User: The target is NACHT, LRR and PYD domains-containing protein 12-like.

Target sequence: MLQMSEEPLDELNAMKYNTSYEGRRRLIPAVINCRKALFSGCNLSDQHCEIVSSALQSSNCVLRELDLSNNDLQDSGVKFISDGLKNPNCQLQILRY

Starting nanobody, numbered sequentially: QVQLQESGGGLVQAGGSLRLSCAASGSNQTHWGMGWYRQAPGKQRELVAHSEMAWRKTYADSVKGRFTISRDNAKNTVYLQMNSLKPEDTAVYYCNAMVKQIWEGMGIYWGQGTQVTVSS

A model of the two together, with the target as the first chain:
């Protein structure tokens, strides 16, 4: 049985854990379990934006700050993120893109 | 830095109207969107209406046809015109703004809320 009693991470910085784009992108689902997530320059796709959007809409998500800068997000990816930001469960305070 | 000030709440009888206003101070840069949320006692906060870039507007099903969101971008102000009010519209209404800063990305800000009470 997975126990979710531990504190979320203060910061997830994709640069610290992997140097490849693929390795960094695989960390995207973990944004739900951190207060600050840094994914600058990860060449993110619409699929990653959709995963982020779903996390933002979850009441379990404690994310306060998210950096998606330097990913050349397309209109569809931005739309996914906007939908997440509008969800009343979203607790995000700062978004860089 | 950015502060949101709601106004226009109050007590109104069912069938009546109110207009809420929310002014964003501390930035007049690009803002992605402004909107209204509400929370009734014992219930979760819900989206009421949101106006975002490209004039996209979103309404909760329960308020469609009765509420209208509008913006005055020159004043960084969002309005919610609430017509045909019902007792179930009773809630604290919160303003939300998504404001892009040149140097800091986009901040997401909330007002402190304004009470709307609809008596039967």
């Amino acid at each position: 049985m997975l126990q979710m009693s531990e504190e979320p991470l203060d910061e997830l910085n994709a640069m610290k854990y992997n140097t490849s784009y693929e390795g960094r992108r695989r960390l995207i689902p973990a944004v739900i379990n951190c207060r600050k997530a840094l994914f600058s320059g990860c060449n993110l796709s619409d699929q990653h934006c959709e995963i982020v959007s779903s996390a933002l809409q979850s009441s379990n998500c404690v994310l306060r700050e998210l950096d998606l800068s330097n990913n050349d997000l397309q209109d569809s990816g931005v739309k996914f993120i906007s939908d997440g930001l509008k969800n009343p469960n979203c607790q995000l305070q700062i978004l860089r893109y | 830095q950015v502060q949101l000030q709601e106004s226009g709440g109050g007590l109104v009888q069912a069938g009546g109207s109110l207009r809420l206003s929310c002014a964003a101070s501390g930035s007049n840069q690009t803002h992605w969107g402004m909107g209204w949320y509400r929370q009734a006692p014992g219930k979760q906060r819900e989206l009421v209406a949101h106006s975002e870039m490209a004039w996209r507007k979103t309404y909760a099903d329960s308020v469609k046809g009765r509420f209208t969101i509008s913006r005055d971008n020159a004043k960084n102000t969002v309005y919610l015109q609430m017509n045909s009010l019902k007792p179930e519209d009773t809630a604290v209404y919160y303003c939300n703004a998504m404001v892009k800063q040149i140097w800091e990305g986009m901040g997401i800000y909330w007002g402190q809320g304004t009470q709307v009470t609809v008596s039967s």

Reply: Every structure and outcome here is a computed view of the interface, not a laboratory measurement.

User: What happens with W32F, G105R, G107M and I108M in the nanobody?

Reply: This variant is predicted to diminish binding. Originally, Trp32 in CDR1 rests against target Tyr97, while Ile108 in CDR3 packs along target Leu92 to Ile94. Both CDR3 glycines lie near that stretch, so larger residues might crowd it, but no reliable pose emerges.

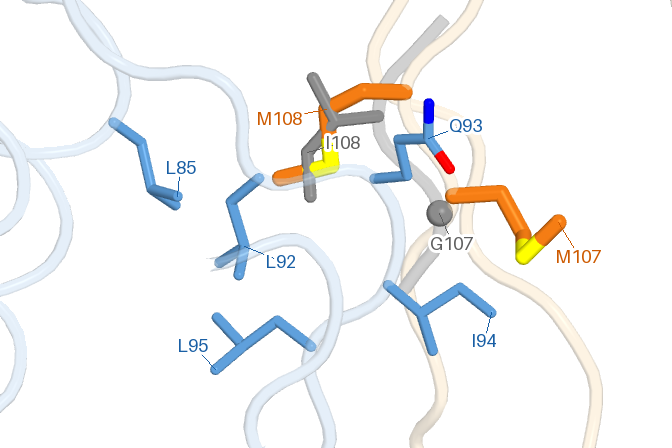
I108M and G107M near target Leu92 to Leu95, with old side chains gray, new ones orange and target residues blue. Each close-up shows one of several predicted models, with close polar atoms joined by dashes; the text goes by what most predictions agree on, which may be fewer bonds.

User: And H50W with I108N?

Reply: The pair is computed to be unfavorable, with no dependable pose. Tryptophan adds bulk where CDR2's His50 meets target Lys86, and asparagine makes the greasy position 108 polar. Either could be responsible.

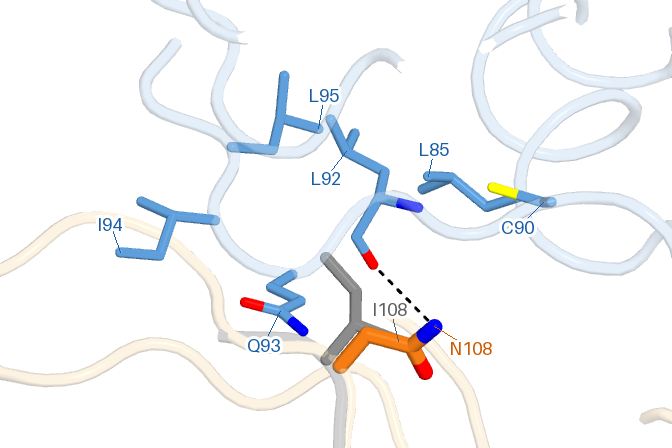
I108N near target Leu85, Leu92 and Ile94.

User: What about W32F and I108L?

Reply: They are predicted to diminish binding, so the starting design remains the running best. Both preserve hydrophobic character, yet the pose becomes uncertain, suggesting that shape matters at one or both sites.

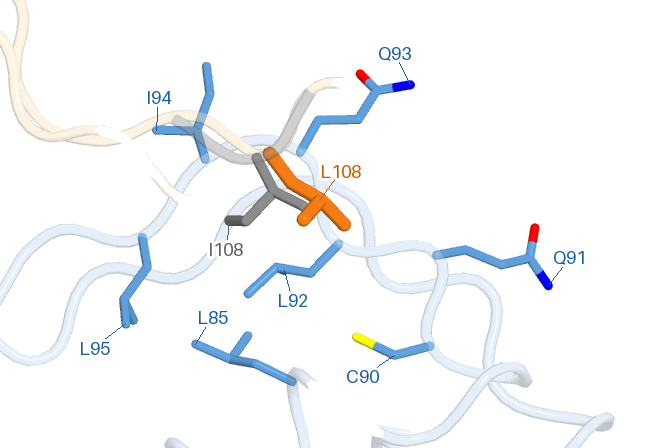
I108L overlaid on the earlier pose, near target Leu92 to Ile94.

User: How do A54D and M98P fare?

Reply: They are predicted to boost binding and become the running best. Position 54 in CDR2 makes no lasting contact either way. In CDR3, Met98 packs against target Leu85 and Lys86, whereas proline only grazes Leu85. The binder's Trp32 gains contact with target Ile81 and Leu95, while its Arg56 loses both a salt bridge to target Asp83 and an unfavorable approach to Lys86. Proline may help shape the loop, though neither substitution is isolated.

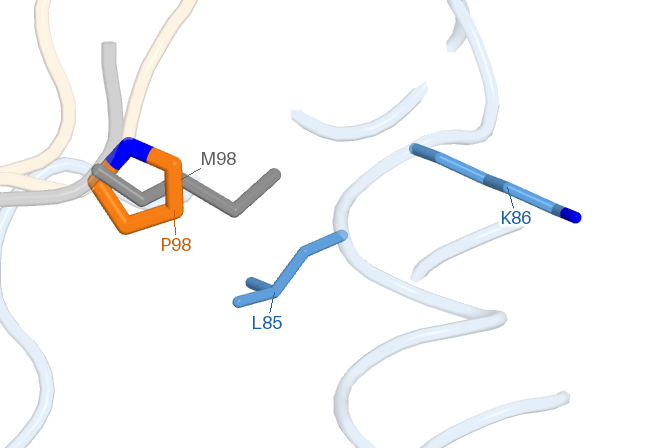
M98P beside target Leu85 and Lys86.

User: On that background, what do V99L and E104R do?

Reply: A large boost in binding is predicted, making this the running best. CDR3 position 99 stays off the target, and Arg104 only brushes target Leu95 to Tyr97, much as glutamate brushed Ile94 to Arg96. Framework Leu47 gains contact with target Lys86, but these small shifts don't explain the gain.

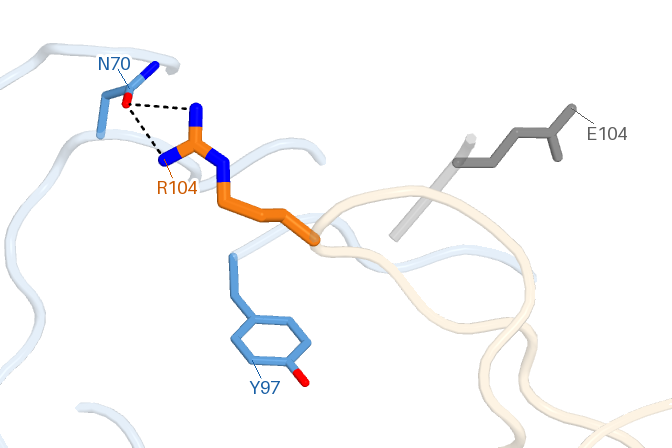
E104R near target Asn70 and Tyr97, with the old binder overlaid on the new pose.

User: Suppose we add H31E, E52Y, I102E and R104L?

Reply: That is computed to be strongly unfavorable, and the pose is unresolved. Tyrosine cannot reproduce the salt bridge from CDR2's Glu52 to target Lys86, a plausible cost. However, the binder also loses Arg104 and gains acids at the peripheral positions 31 and 102.

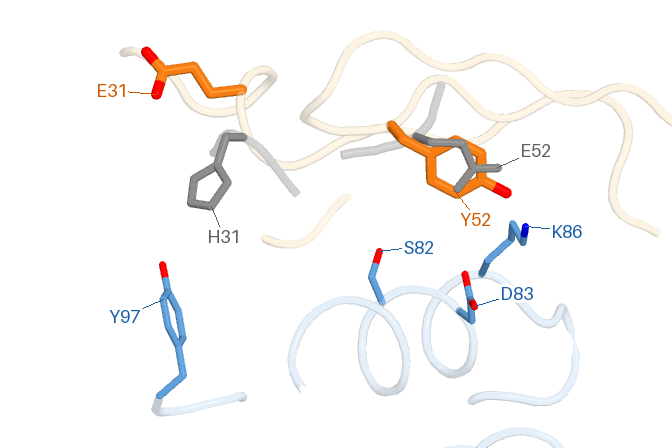
E52Y and H31E overlaid on the earlier pose, near target Asp83, Lys86 and Tyr97.

User: And H31W, H50D, N96Y and I108Q?

Reply: Predicted binding diminishes sharply, leaving no trustworthy pose. Glutamine puts a polar group where Ile108 meets target Leu85 and Leu92, and aspartate replaces the His50 ring against target Lys86. The new aromatics might also crowd sites of previously light contact.

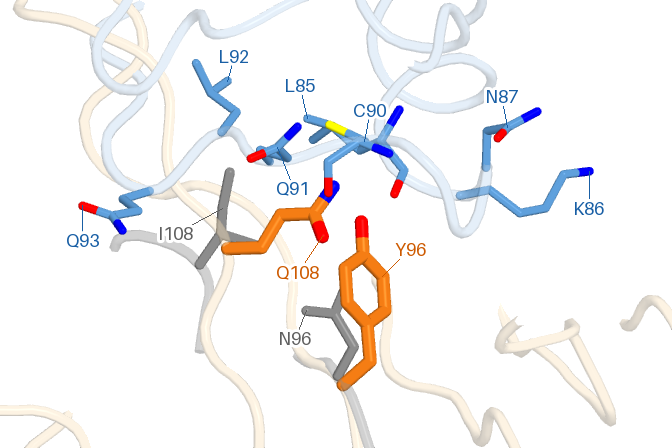
I108Q and N96Y overlaid on the earlier pose, near target Leu85 and Leu92.

User: What comes of T30P with G107L?

Reply: The combination is computed to be highly unfavorable. Leu107 reaches target Ile94, where glycine only skimmed Gln93, but the binder's Leu47 and Ile108 lose contact with target Lys86 and Leu85, respectively. Position 30 remains off the target, so any effect of proline on CDR1 is presumably indirect.

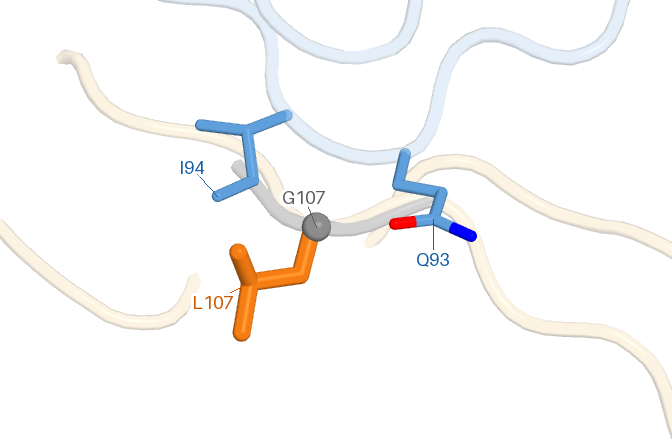
G107L beside target Gln93 and Ile94.

User: How about G33S, G105T, M106L and G107L?

Reply: These are predicted to boost binding and are carried forward as the running best. Thr105 packs against target Arg96, which glycine hardly reached. Leu106 preserves methionine's backbone hydrogen bond to target Leu95 and its packing on Leu95 and Tyr97. Ser33 and Leu107 make little or no contact.

The binder's Arg104 now packs against target Tyr97 and hydrogen-bonds to its backbone, while Trp32 trades some helix packing for a hydrogen bond to target Ser82. CDR3 may be sitting better along the target's strand, and G107L is evidently tolerable in this company.

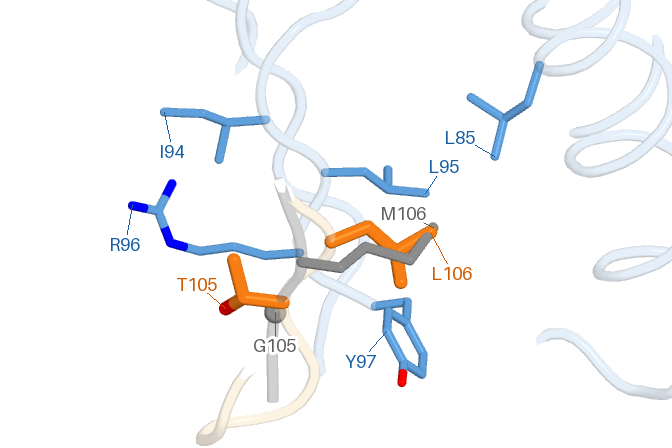
M106L and G105T along target Ile94 to Tyr97.

User: From there, what about T58H, T105D, L106V and I108M?

Reply: They are predicted to diminish binding greatly, with no credible pose. Position 58 only grazes target Lys86, but the others alter CDR3's packing along target Leu92 to Tyr97. Aspartate's potential attraction to target Arg96 does not rescue the set.

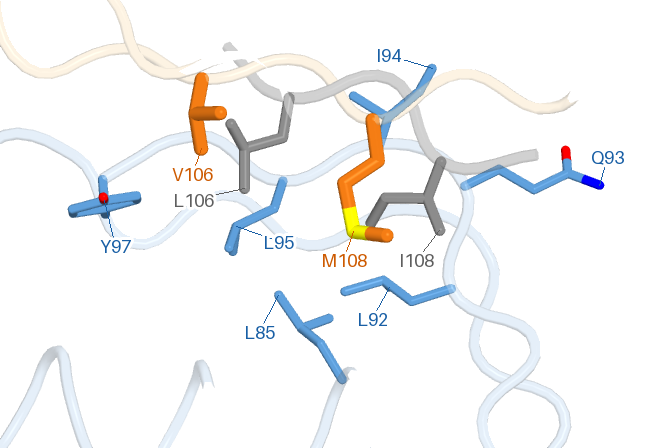
L106V and I108M along target Leu92 to Tyr97.

User: And T105M with I108T?

Reply: This pair is computed to be very unfavorable. Methionine lengthens the side chain against target Arg96, while threonine offers target Leu92 less hydrophobic surface than isoleucine. The pose is too uncertain to separate their effects.

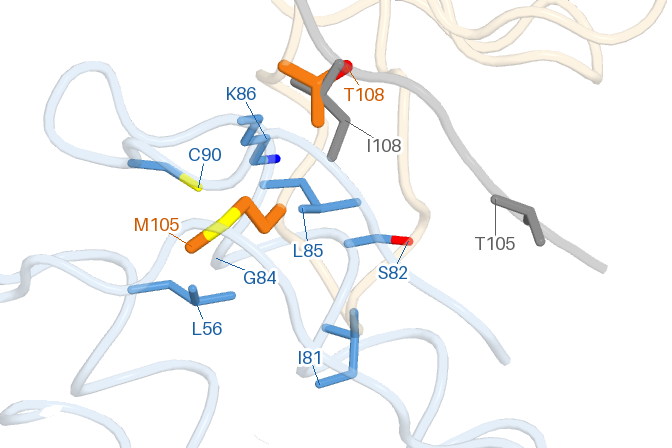
I108T and T105M overlaid on the earlier pose, with target Ile81, Leu85 and Lys86 drawn.

User: What of E52Y, R104L, T105S and L106M?

Reply: A steep drop in binding is predicted, without a settled pose. Methionine has already worked at 106, so suspicion falls more on losing the salt bridge to target Lys86, the arginine against Tyr97 or the threonine methyl beside Arg96.

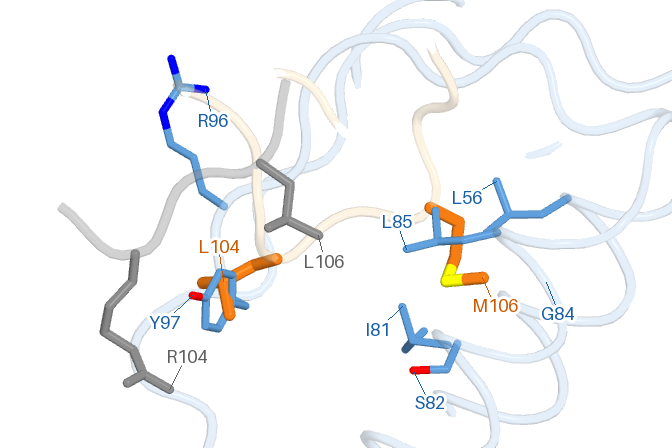
L106M and R104L overlaid on the earlier pose, with target Leu85, Arg96 and Tyr97 drawn.

User: How do H50E and T105L do?

Reply: They are computed to be strongly unfavorable, and no clear pose forms. Glutamate could in principle pair with target Lys86, but it removes histidine's packing and adds charge near the binder's own Glu52. Leucine may also fit poorly against target Arg96.

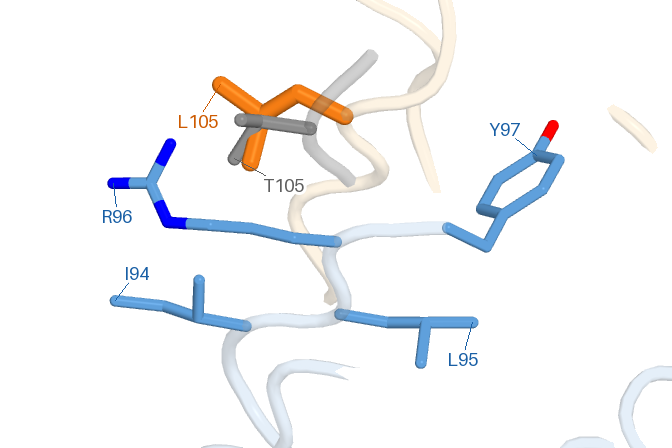
T105L near target Leu95, Arg96 and Tyr97.

User: Consider W32D, W55G, K100R and R104H.

Reply: Predicted binding diminishes markedly, and the placement is uncertain. Positions 55 and 100 have little direct role beforehand. Likelier costs are replacing Trp32's broad ring against target Val78 and Tyr97 with a small acid, and shortening Arg104's reach.

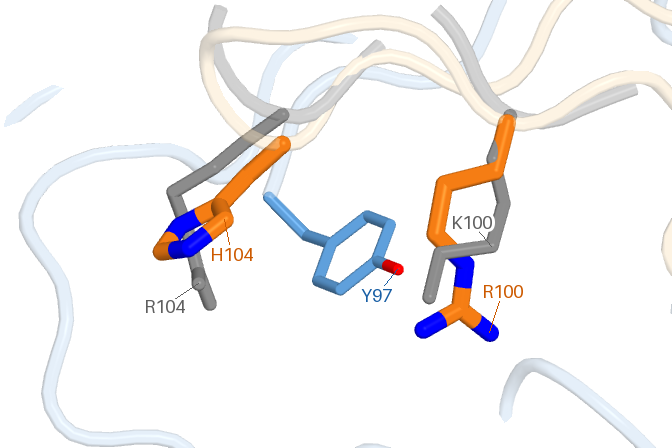
R104H and K100R near target Tyr97.

User: What about R104V with T105W?

Reply: That is computed to be highly unfavorable, with no convincing pose. Valine lacks arginine's length and hydrogen-bonding group for target Tyr97, and tryptophan may be too large beside Arg96.

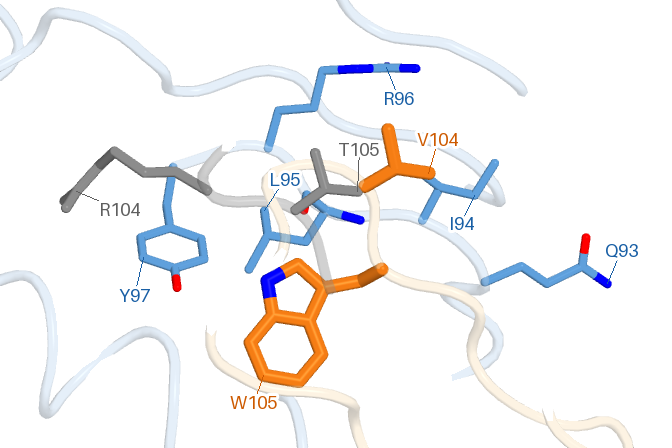
R104V and T105W overlaid on the earlier pose, along target Gln93 to Tyr97.

User: And H50L with I108L?

Reply: They are predicted to diminish binding substantially. Leu50 still packs against target Lys86, and Leu108 keeps isoleucine's contacts with target Leu92 and Gln93 while adding Leu85. The binder's Trp32 swaps its hydrogen bond to target Ser82 for packing on Ser82 and Leu85. That may matter, but the contacts don't account for so large a loss.

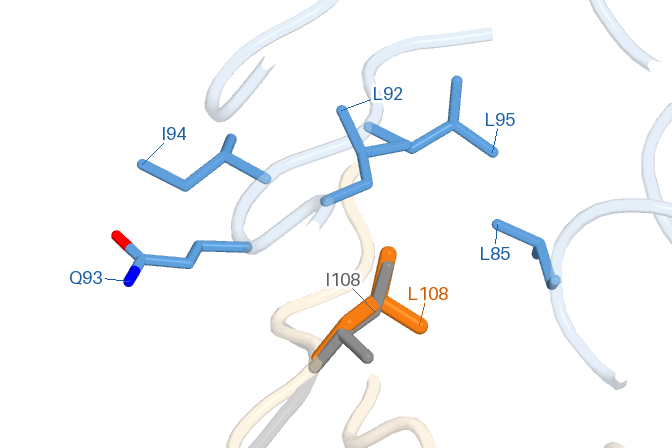
I108L among target Leu85, Leu92 and Gln93.

User: What happens with R104L and T105A?

Reply: The result is computed to be very unfavorable, and the pose is unreliable. Leucine's side chain cannot hydrogen-bond to target Tyr97, and alanine offers Arg96 less surface. Both shrinking and enlarging position 105 have now accompanied losses.

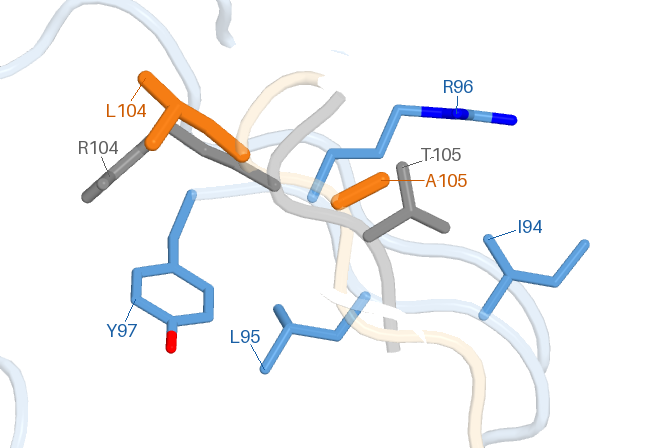
R104L and T105A beside target Arg96 and Tyr97.

User: How do W32F and R104Q compare?

Reply: They are predicted to diminish binding considerably. Phe32 packs on target Val78, Ser82 and Leu85, but lacks tryptophan's Ser82 hydrogen bond and Tyr97 contact. Gln104 keeps the backbone pairing with target Tyr97 while losing arginine's packing and side-chain hydrogen bond. The binder's Met53 gains contact with Val78, apparently too little to offset the looser hold on Tyr97.

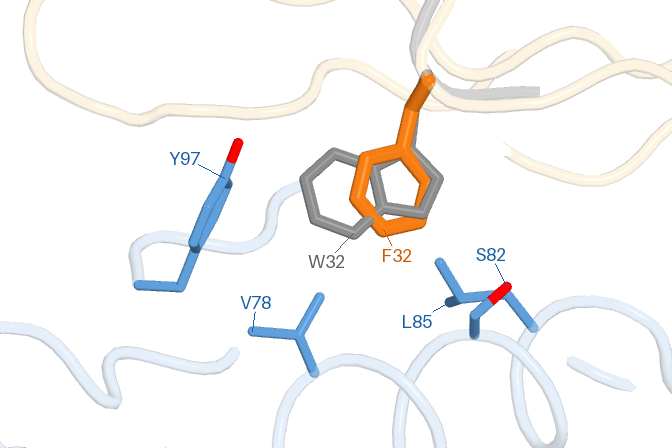
W32F among target Val78, Ser82, Leu85 and Tyr97.

User: And W32L, T58S, K100W and T105W?

Reply: These are computed to be strongly unfavorable, with no well-defined pose. Leucine gives up Trp32's ring and hydrogen bond, while the new tryptophans could crowd target Arg96 and Tyr97. Serine alters only a marginal contact with target Lys86.

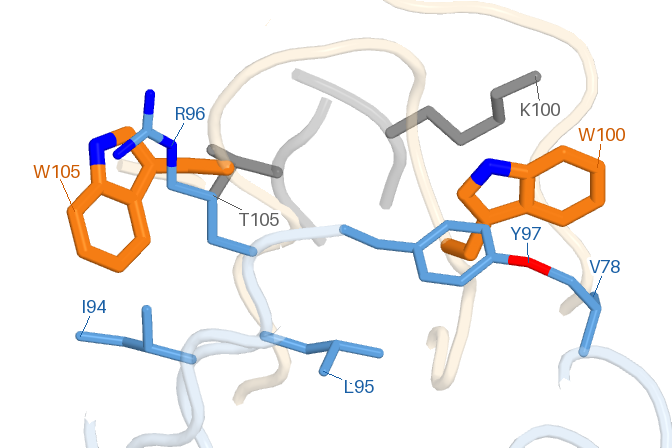
T105W and K100W near target Arg96 and Tyr97.

User: Which design is best overall, and what does this target want?

Reply: The best carries G33S, A54D, M98P, V99L, E104R, G105T, M106L and G107L. It is predicted to bind far better than the starting design, with a confidently modelled interface.

Final sequence: QVQLQESGGGLVQAGGSLRLSCAASGSNQTHWSMGWYRQAPGKQRELVAHSEMDWRKTYADSVKGRFTISRDNAKNTVYLQMNSLKPEDTAVYYCNAPLKQIWRTLLIYWGQGTQVTVSS

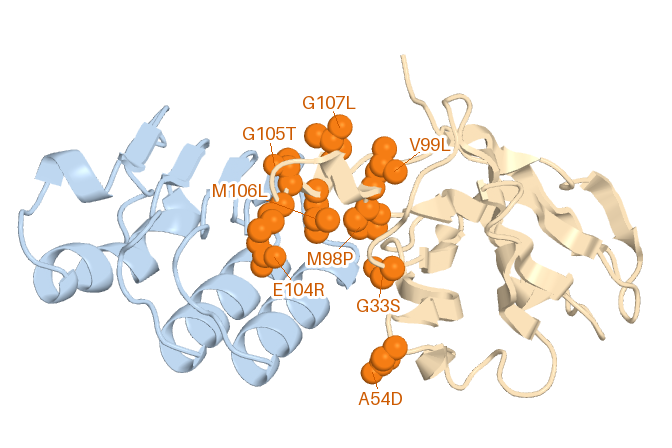
The final complex, with the target pale blue, the binder pale orange and side chains differing from the start as orange spheres.

The predictions favor a CDR3 lying along target Leu92 to Tyr97, with backbone hydrogen bonds from binder positions 104, 106 and 108. They favor long, hydrogen-bonding arginine at 104, compact threonine at 105, leucine or methionine at 106 and isoleucine at 108.

On the helical side, they favor the binder's Trp32, which spans target Val78 and Tyr97 and hydrogen-bonds to Ser82. Target Lys86 is held by the binder's His50, acidic Glu52 and framework Tyr37, while Tyr37 and Arg45 pack against target Pro88.

The predictions argue against smaller residues at 32 or 104, bulky ones at 105, losing the charge at 52, and replacing His50 or Ile108, even with leucine. Because every variant combines substitutions, these preferences are inferred from patterns across variants.